Designing an antibody against a DUF4440 protein

How does an antibody grip a surface where acidic side chains sit among arginines and small hydrophobic patches? At this site on a DUF4440 domain-containing protein from Xaviernesmea, a charge that attracts one residue can repel its neighbor. All structures and binding effects described here are computed predictions, not laboratory measurements.

Target sequence: MVALRAASAAPVQDLDHLRLLEERLHQPAIRANAEAVAALLAEDFVEIGSSGRVYQRDEIIAAMADEATMRPRAPVEAWDYQLRALAPGEAQLLYRTGERIDGALSKIRLRSSLWGWIDGRWQMRFHQGTPEACHGER

Starting antibody Fv: VH: QVQLQQSGPELVKPGASVKISCKASGYTFTRSIISWVKQRPGEGPEWIGRINLRTGWTSSTGKFKDKATLTADKSSNTAYIHLSSLTSEDSAVYFCARRNKDRGFAYWGQGTTLTVSS VL: DIQMTQSPASLSASVGEAVTITCRLSENVSSFLAWYQQKQGKSPQLLVYRGSNLLEGVPSRFSGSGSGTQFSLKINSLQPEDFGTYYCQHFLGAHYTFGGGTKLEIK

Folding the sequences together gives this model.
Amino acid sequence: MVALRAASAAPVQDLDHLRLLEERLHQPAIRANAEAVAALLAEDFVEIGSSGRVYQRDEIIAAMADEATMRPRAPVEAWDYQLRALAPGEAQLLYRTGERIDGALSKIRLRSSLWGWIDGRWQMRFHQGTPEACHGER
Amino acid sequence: QVQLQQSGPELVKPGASVKISCKASGYTFTRSIISWVKQRPGEGPEWIGRINLRTGWTSSTGKFKDKATLTADKSSNTAYIHLSSLTSEDSAVYFCARRNKDRGFAYWGQGTTLTVSS
Amino acid sequence: DIQMTQSPASLSASVGEAVTITCRLSENVSSFLAWYQQKQGKSPQLLVYRGSNLLEGVPSRFSGSGSGTQFSLKINSLQPEDFGTYYCQHFLGAHYTFGGGTKLEIK
Repeated sequence: MVALRAASAAPVQDLDHLRLLEERLHQPAIRANAEAVAALLAEDFVEIGSSGRVYQRDEIIAAMADEATMRPRAPVEAWDYQLRALAPGEAQLLYRTGERIDGALSKIRLRSSLWGWIDGRWQMRFHQGTPEACHGER
Repeated sequence: QVQLQQSGPELVKPGASVKISCKASGYTFTRSIISWVKQRPGEGPEWIGRINLRTGWTSSTGKFKDKATLTADKSSNTAYIHLSSLTSEDSAVYFCARRNKDRGFAYWGQGTTLTVSS
Repeated sequence: DIQMTQSPASLSASVGEAVTITCRLSENVSSFLAWYQQKQGKSPQLLVYRGSNLLEGVPSRFSGSGSGTQFSLKINSLQPEDFGTYYCQHFLGAHYTFGGGTKLEIK
């Protein structure tokens, strides 16, 4: 008798779980830890930055680690999470981030992340942050 | 089992171009990144660049920007390196390699020997 | 690009001896460094990943250590099959770099 090993089935996409993973990448302590960041990113991870530059995985890991040598940023807040279940083992998170400075939110970004179920865990495959269209500008 | 099979040896004249292939099997090729590595006789390996096979995006060192072009054919699970304007400095073994996440290059092609001779 | 200095460039040792090869880097790579063995005419073969982890099937006489900017590969009780060339390599940032290599010859 030959038993075929069943492929690890992807869990149902869960907004709260994926949000927690996403928000680990917002924490300064996690971002400064190259190994922790690497664990959350798929090997084919790609990011499109606000400047229009494309970054591959190891560039992002290095850039996040370098932030520890830079001036502190204001704390980042994230809200309005929406989950789009794209396919088994594939999910998109849409959300907003902003920085609270003296009680006011600024630098609001619309965020899109793609998560894949890879090797028995969720890993981020894509991220893009886009400045919010606001204040009547075109 | 992951395997990378490269095209056979090439003997070419200076000024010519060559295209070396690397066919992957044993995993989903379109979600993988393939690197190319050059090794001249008696020297250490030199990383040329990488290609993301799903998106087609590449990254390479400045040294190889005008020498090497990385492409992929998703339908055949094959990566290619195109080397142009060949000189004797390009004579080397060329490897394709796949990284096992953060474990370094766990999977290597057998190498393709390129000889540029007048 | 991160500069890598591997030493020694060559090494002769007898079966049963212990040898140590070092790799120094110009920038911190955390634990993102691997060690390879290459036999003449063959592809490099991964031995150690993430600085200190042995790949399955690699003999326990091999050990890797270090982090950041300095790493070492040690071979305890050298065996005849251990001759060849050893390379370190990092996996952090936009471009990757190999060390210059250490040729290990068995007396």

H: and L: mark the binder's heavy and light chains, numbered sequentially along each; unprefixed residues belong to the target. Each mutant is made from, and compared with, the best design so far, called the reference.

H:W57 in CDR-H2 rests on V46 and V54, while H:K101 in CDR-H3 hydrogen-bonds to Q123 near the positive R121. Does H:W57L/H:K101Q reduce affinity?

Prediction: No, affinity seems to increase, and this becomes the reference. Leucine retains the V46 contact, glutamine hydrogen-bonds to D119, and the H:T58 backbone bonds to Q56, although H:D102 approaches the like-charged D58. Relieving repulsion from R121 may help, but neither substitution is tested alone.

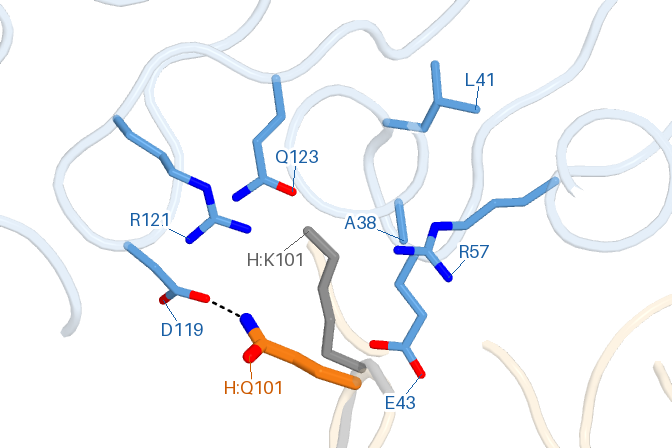
H:K101Q near D119, R121 and Q123, with the old side chain gray, the new one orange and target residues blue. Throughout, dashed lines are the polar contacts of just the one model drawn; a bond that most other predictions lack is treated as absent in the text.

H:K101Q and H:W57L stay in place, and L:L92 in CDR-L3 lies against the helical residues I61 and A62. Would L:L92Y be a step backward?

Prediction: No, a step forward, and the substitution is kept. Tyrosine packs against A62 alone. Its broad ring may cover this small side chain well, though the contacts do not establish why it helps.

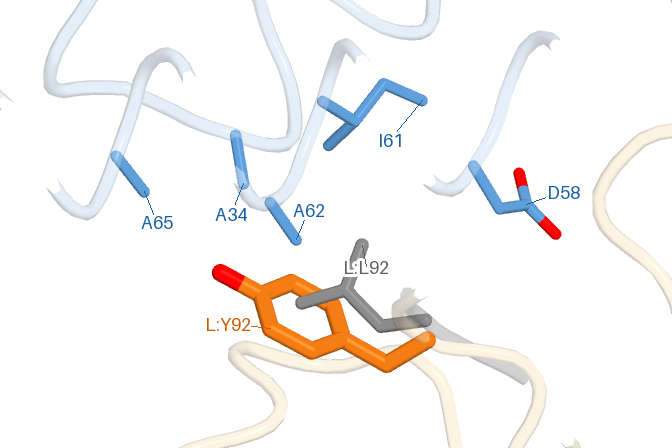
L:L92Y beside I61, A62 and A65.

H:Q101 now only grazes E43, D119, R121 and Q123. In CDR-L3, L:F91 brushes D58, and L:G93 bonds to it backbone to backbone. Does H:Q101V/L:F91K/L:G93V tend to improve or spoil binding?

Prediction: It is expected to spoil it badly. No reliable pose emerges, so new contacts are unknown. Valine might distort a backbone that glycine accommodates, but either other substitution could be responsible.

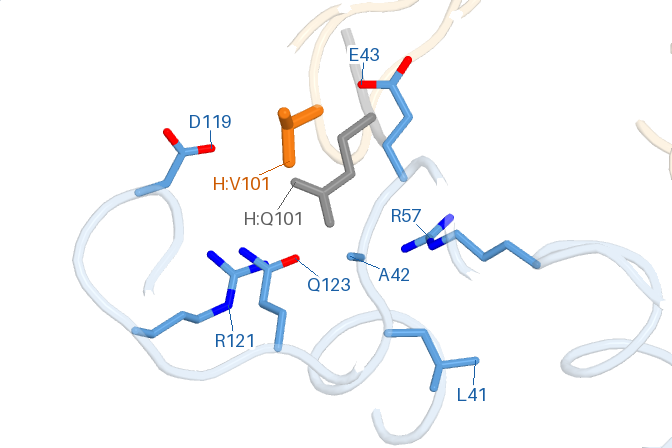
H:Q101V laid onto the reference pose near E43, D119, R121 and Q123.

In CDR-H3, H:R99 forms a salt bridge with D58 close to the positive R57, while H:N100 has no stable contact. What consequence does H:R99N/H:N100R have?

Prediction: Modelled binding becomes much weaker. Both new residues merely skim E43, and the binder shifts, losing the bonds from H:R50 to Q56 and L:G93 to D58, plus L:F32's contact with A38. The damage may reflect this wider rearrangement.

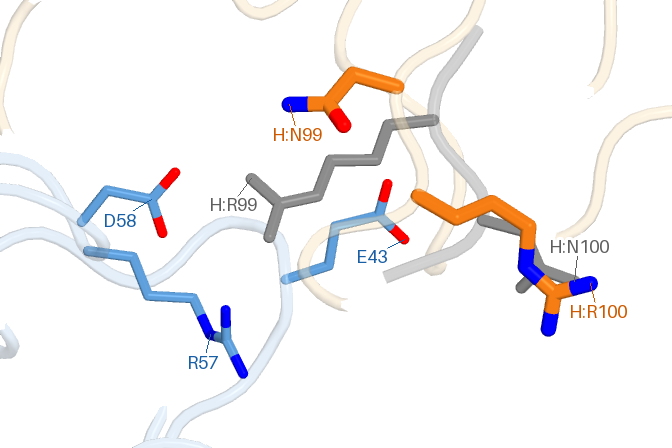
H:R99N/H:N100R with E43, R57 and D58.

H:R50 in CDR-H2 hydrogen-bonds to Q56, and H:R99 pairs with D58. Does H:R50I/H:R99Y compromise binding?

Prediction: Yes, computed binding is severely compromised, and the complex cannot be placed with confidence. Isoleucine cannot supply the Q56 bond, and removing two positive charges beside an acidic surface may add to the cost.

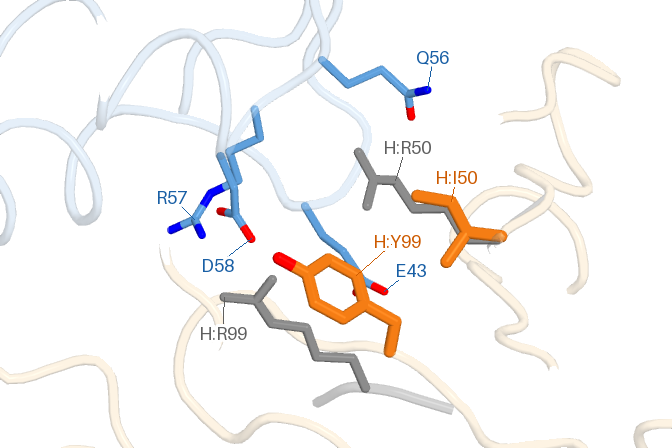
H:R50I/H:R99Y overlaid on the reference pose near E43, Q56, R57 and D58.

H:R54 in CDR-H2 no longer holds its original salt bridge to D44, H:A106 in CDR-H3 has no lasting contact, and L:F91 grazes D58. Is H:R54F/H:A106L/L:F91I bad news?

Prediction: Yes, predicted binding suffers. H:F54 finds no partner, H:L106 reaches the target's V2, and L:I91 still grazes D58. The H:R50 bond to Q56 disappears, which may contribute.

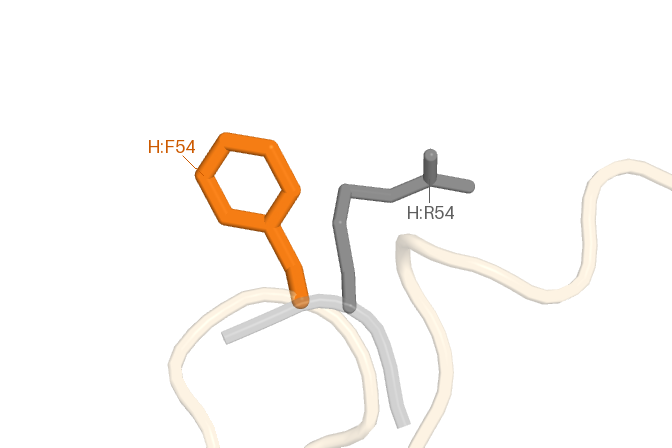
H:R54F, with no target residue close enough to draw.

H:R54 and H:T55 in CDR-H2, like H:N100, have no steady hold on the target. Does H:R54G/H:T55V/H:N100R reduce affinity?

Prediction: No, modelled affinity increases, and all three are carried forward. None makes a stable contact, but H:R31 in CDR-H1 gains a salt bridge with E90 and packs against R125. The benefit may be indirect, through altered loop positions.

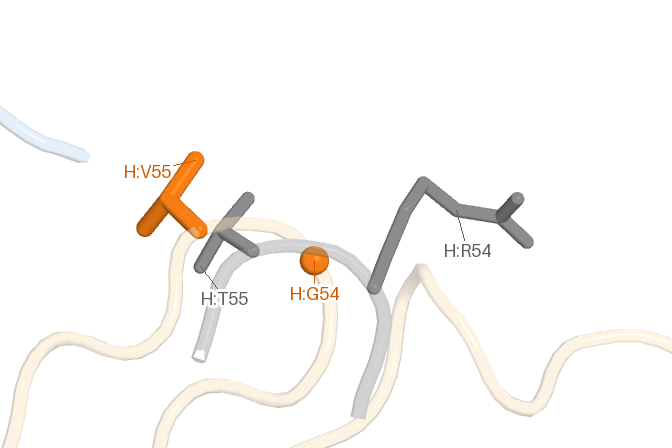
H:R54G/H:T55V, with no target residue within drawing range.

H:T58 in CDR-H2 lightly touches Q56, while L:F32 in CDR-L1 covers the helical residues A34, E35 and A38. Would H:T58Y/L:F32W be a step backward?

Prediction: Yes, expected binding worsens greatly. Tyrosine finds no steady partner, and tryptophan trades E35 for I61. The heavy chain gains contacts with E43, D44 and V46, but the bonds from L:S31 to E35 and L:G93 to D58 vanish. The added bulk may unseat the light chain.

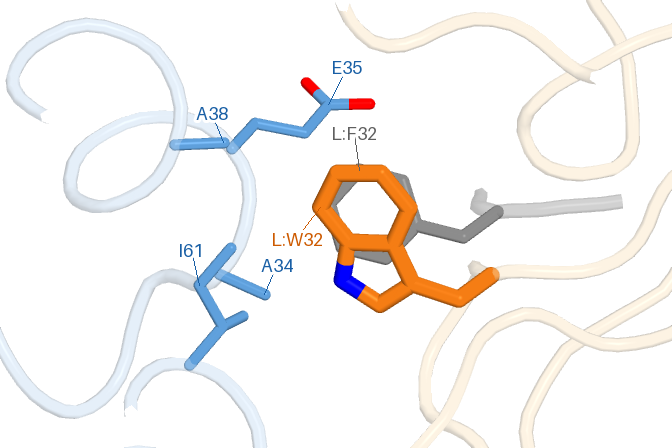
L:F32W among A34, E35, A38 and I61.

H:L53 in CDR-H2 has no regular partner, and H:R99 still bridges to D58 beside R57. Does H:L53A/H:R99N tend to improve or spoil binding?

Prediction: It is expected to improve it, giving a new reference. H:A53 stays unengaged and H:N99 skims E43. H:I33 gains packing and a backbone bond with E43, and the H:T58 backbone bonds to Q56, while CDR-L3 loses some contact with D58 and E59. H:N99 and H:R100, harmful together earlier, now coexist, suggesting that their effect depends on the altered CDR-H2.

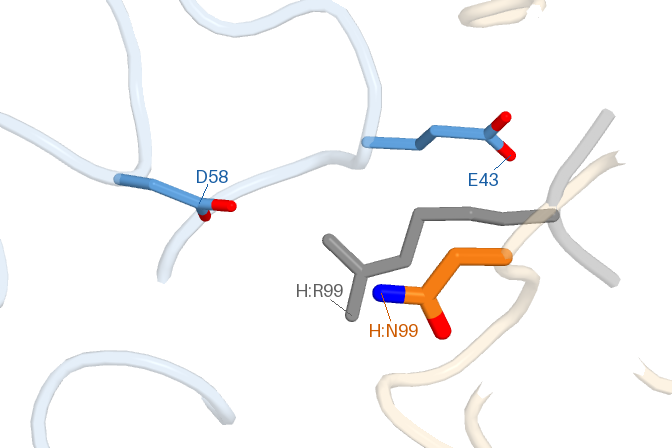
H:R99N with E43 and D58.

H:R31 engages E90 and R125, H:S32 brushes E43 and D44, and H:L57 lies across the strand residues V46, V54 and Q56. What does H:R31H/H:S32Y/H:L57S do to binding?

Prediction: Computed binding becomes far weaker, with no dependable pose. Giving up both a salt bridge and a hydrophobic contact is a plausible cause, and tyrosine may add crowding.

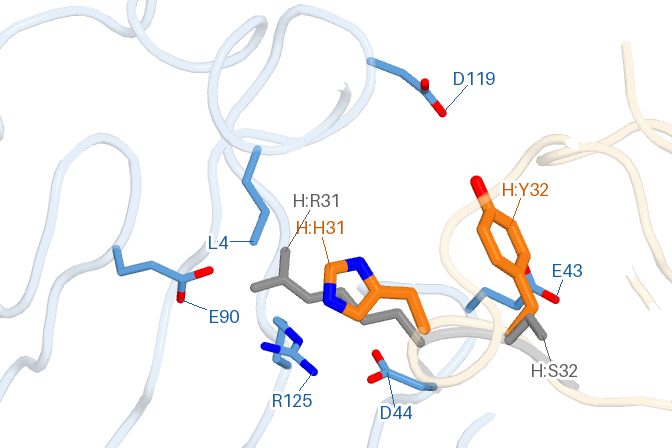
H:R31H/H:S32Y placed on the reference pose near E43, D44, E90 and R125.

H:R100 now forms a salt bridge with the loop residue D119. Does H:R100K compromise binding?

Prediction: No, modelled binding is about the same, and the reference keeps arginine. Lysine makes the same bridge, so charge seems to matter more here than exact shape.

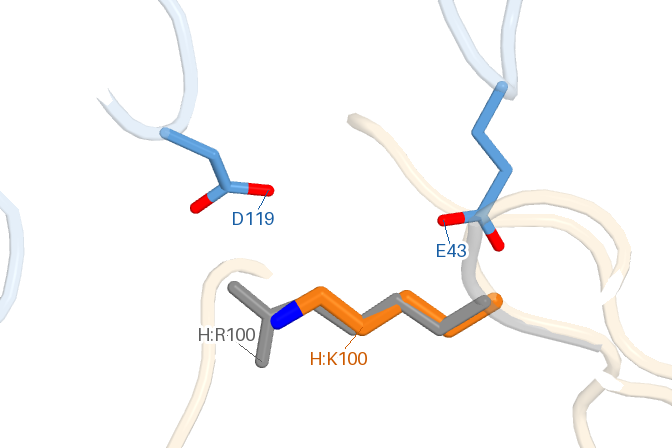
H:R100K near E43 and D119.

H:I33 in CDR-H1 holds E43 through packing and a backbone bond, H:A53 has no steady contact, and H:R100 pairs with D119. Is H:I33Y/H:A53P/H:R100K bad news?

Prediction: Yes, expected binding suffers. Tyrosine only grazes E43, Q56 and R57, proline remains unengaged, and lysine misses the salt bridge, although H:S32 and H:Q101 gain bonds to E43. Since lysine alone is tolerated, tyrosine's bulk or proline's rigidity is the likelier cause.

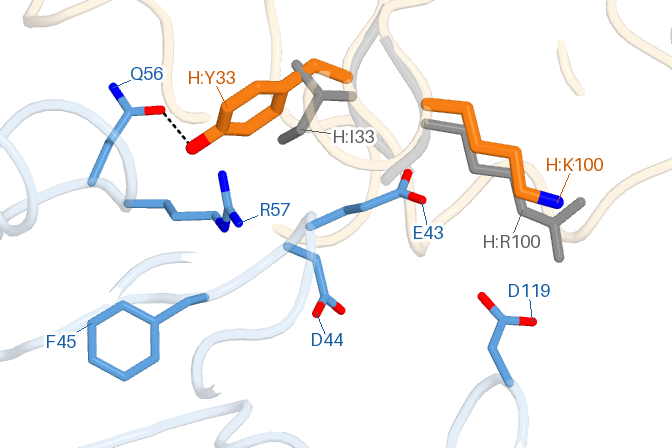
H:I33Y/H:R100K with E43, Q56, R57 and D119.

H:T28 in CDR-H1 has no persistent contact, and H:V55 just reaches V46. Does H:T28N/H:V55G reduce affinity?

Prediction: Yes, predicted affinity falls sharply. Neither new residue engages the target, and the contacts do not explain so large a loss. A second glycine beside H:G54 might make the loop too flexible.

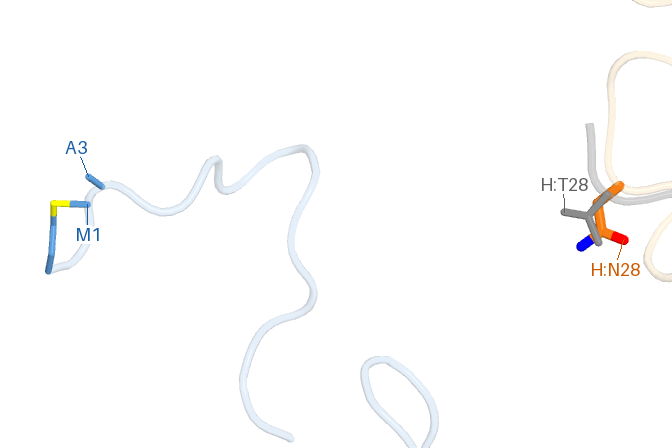
H:T28N near the target's M1 and A3.

With H:I33 holding E43 and H:V55 skimming V46, would H:I33L/H:V55T be a step backward?

Prediction: Yes, modelled binding worsens. Leucine packs against D44 instead and loses the backbone bond to E43, while threonine still skims V46. A new bond from H:S32 to E43 apparently fails to compensate, though either substitution could carry the cost.

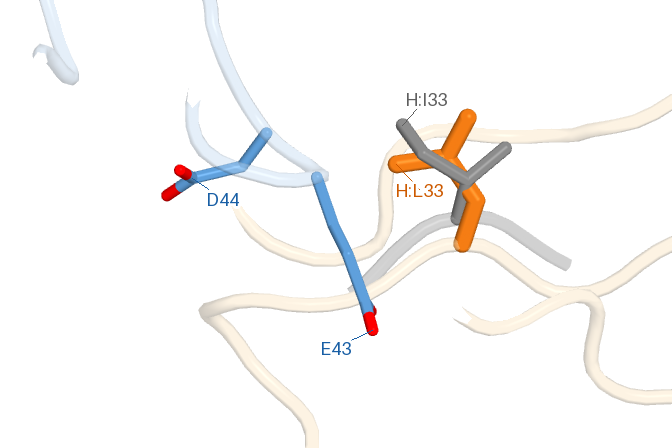
H:I33L beside E43 and D44.

The best design carries H:L53A/H:R54G/H:T55V/H:W57L/H:R99N/H:N100R/H:K101Q/L:L92Y. It is predicted to bind far better than the start, with a confidently modelled interface.

Final sequence: VH: QVQLQQSGPELVKPGASVKISCKASGYTFTRSIISWVKQRPGEGPEWIGRINAGVGLTSSTGKFKDKATLTADKSSNTAYIHLSSLTSEDSAVYFCARNRQDRGFAYWGQGTTLTVSS VL: DIQMTQSPASLSASVGEAVTITCRLSENVSSFLAWYQQKQGKSPQLLVYRGSNLLEGVPSRFSGSGSGTQFSLKINSLQPEDFGTYYCQHFYGAHYTFGGGTKLEIK

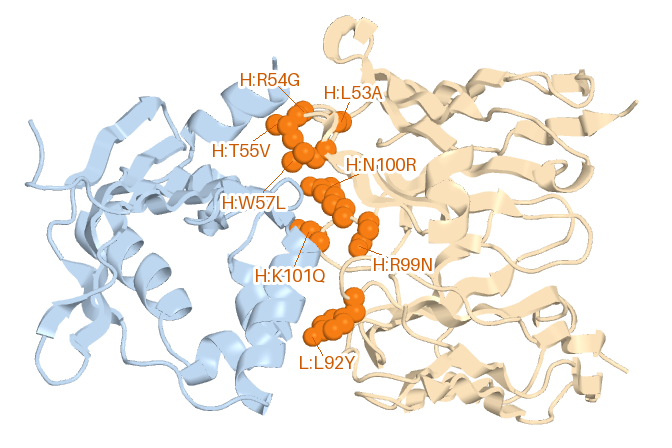
The final complex, with the target pale blue, the binder pale orange and side chains changed from the start as orange spheres.

What does this target want from a binder? The predictions favor charges matched to particular partners: H:R31 with E90, H:R98 with E43, arginine or lysine at H:100 with D119, and H:D102 with R57. The best design has neutral amides at H:99 and H:101, where positive side chains sat near target arginines. Hydrogen bonds from H:N52, H:Q101, L:S31, L:Y96 and the H:T58 backbone complete the polar network.

For packing, the predictions favor isoleucine at H:33 against E43, leucine at H:57 over V46 and V54, phenylalanine at L:32 on A34, E35 and A38, and tyrosine at L:92 on A62, the only gain traced to a single substitution. They caution against bulkier residues at H:33, H:58 and L:32, and against replacing H:R31, H:R50, H:V55 or L:G93, although each warning rests on mutants with several substitutions.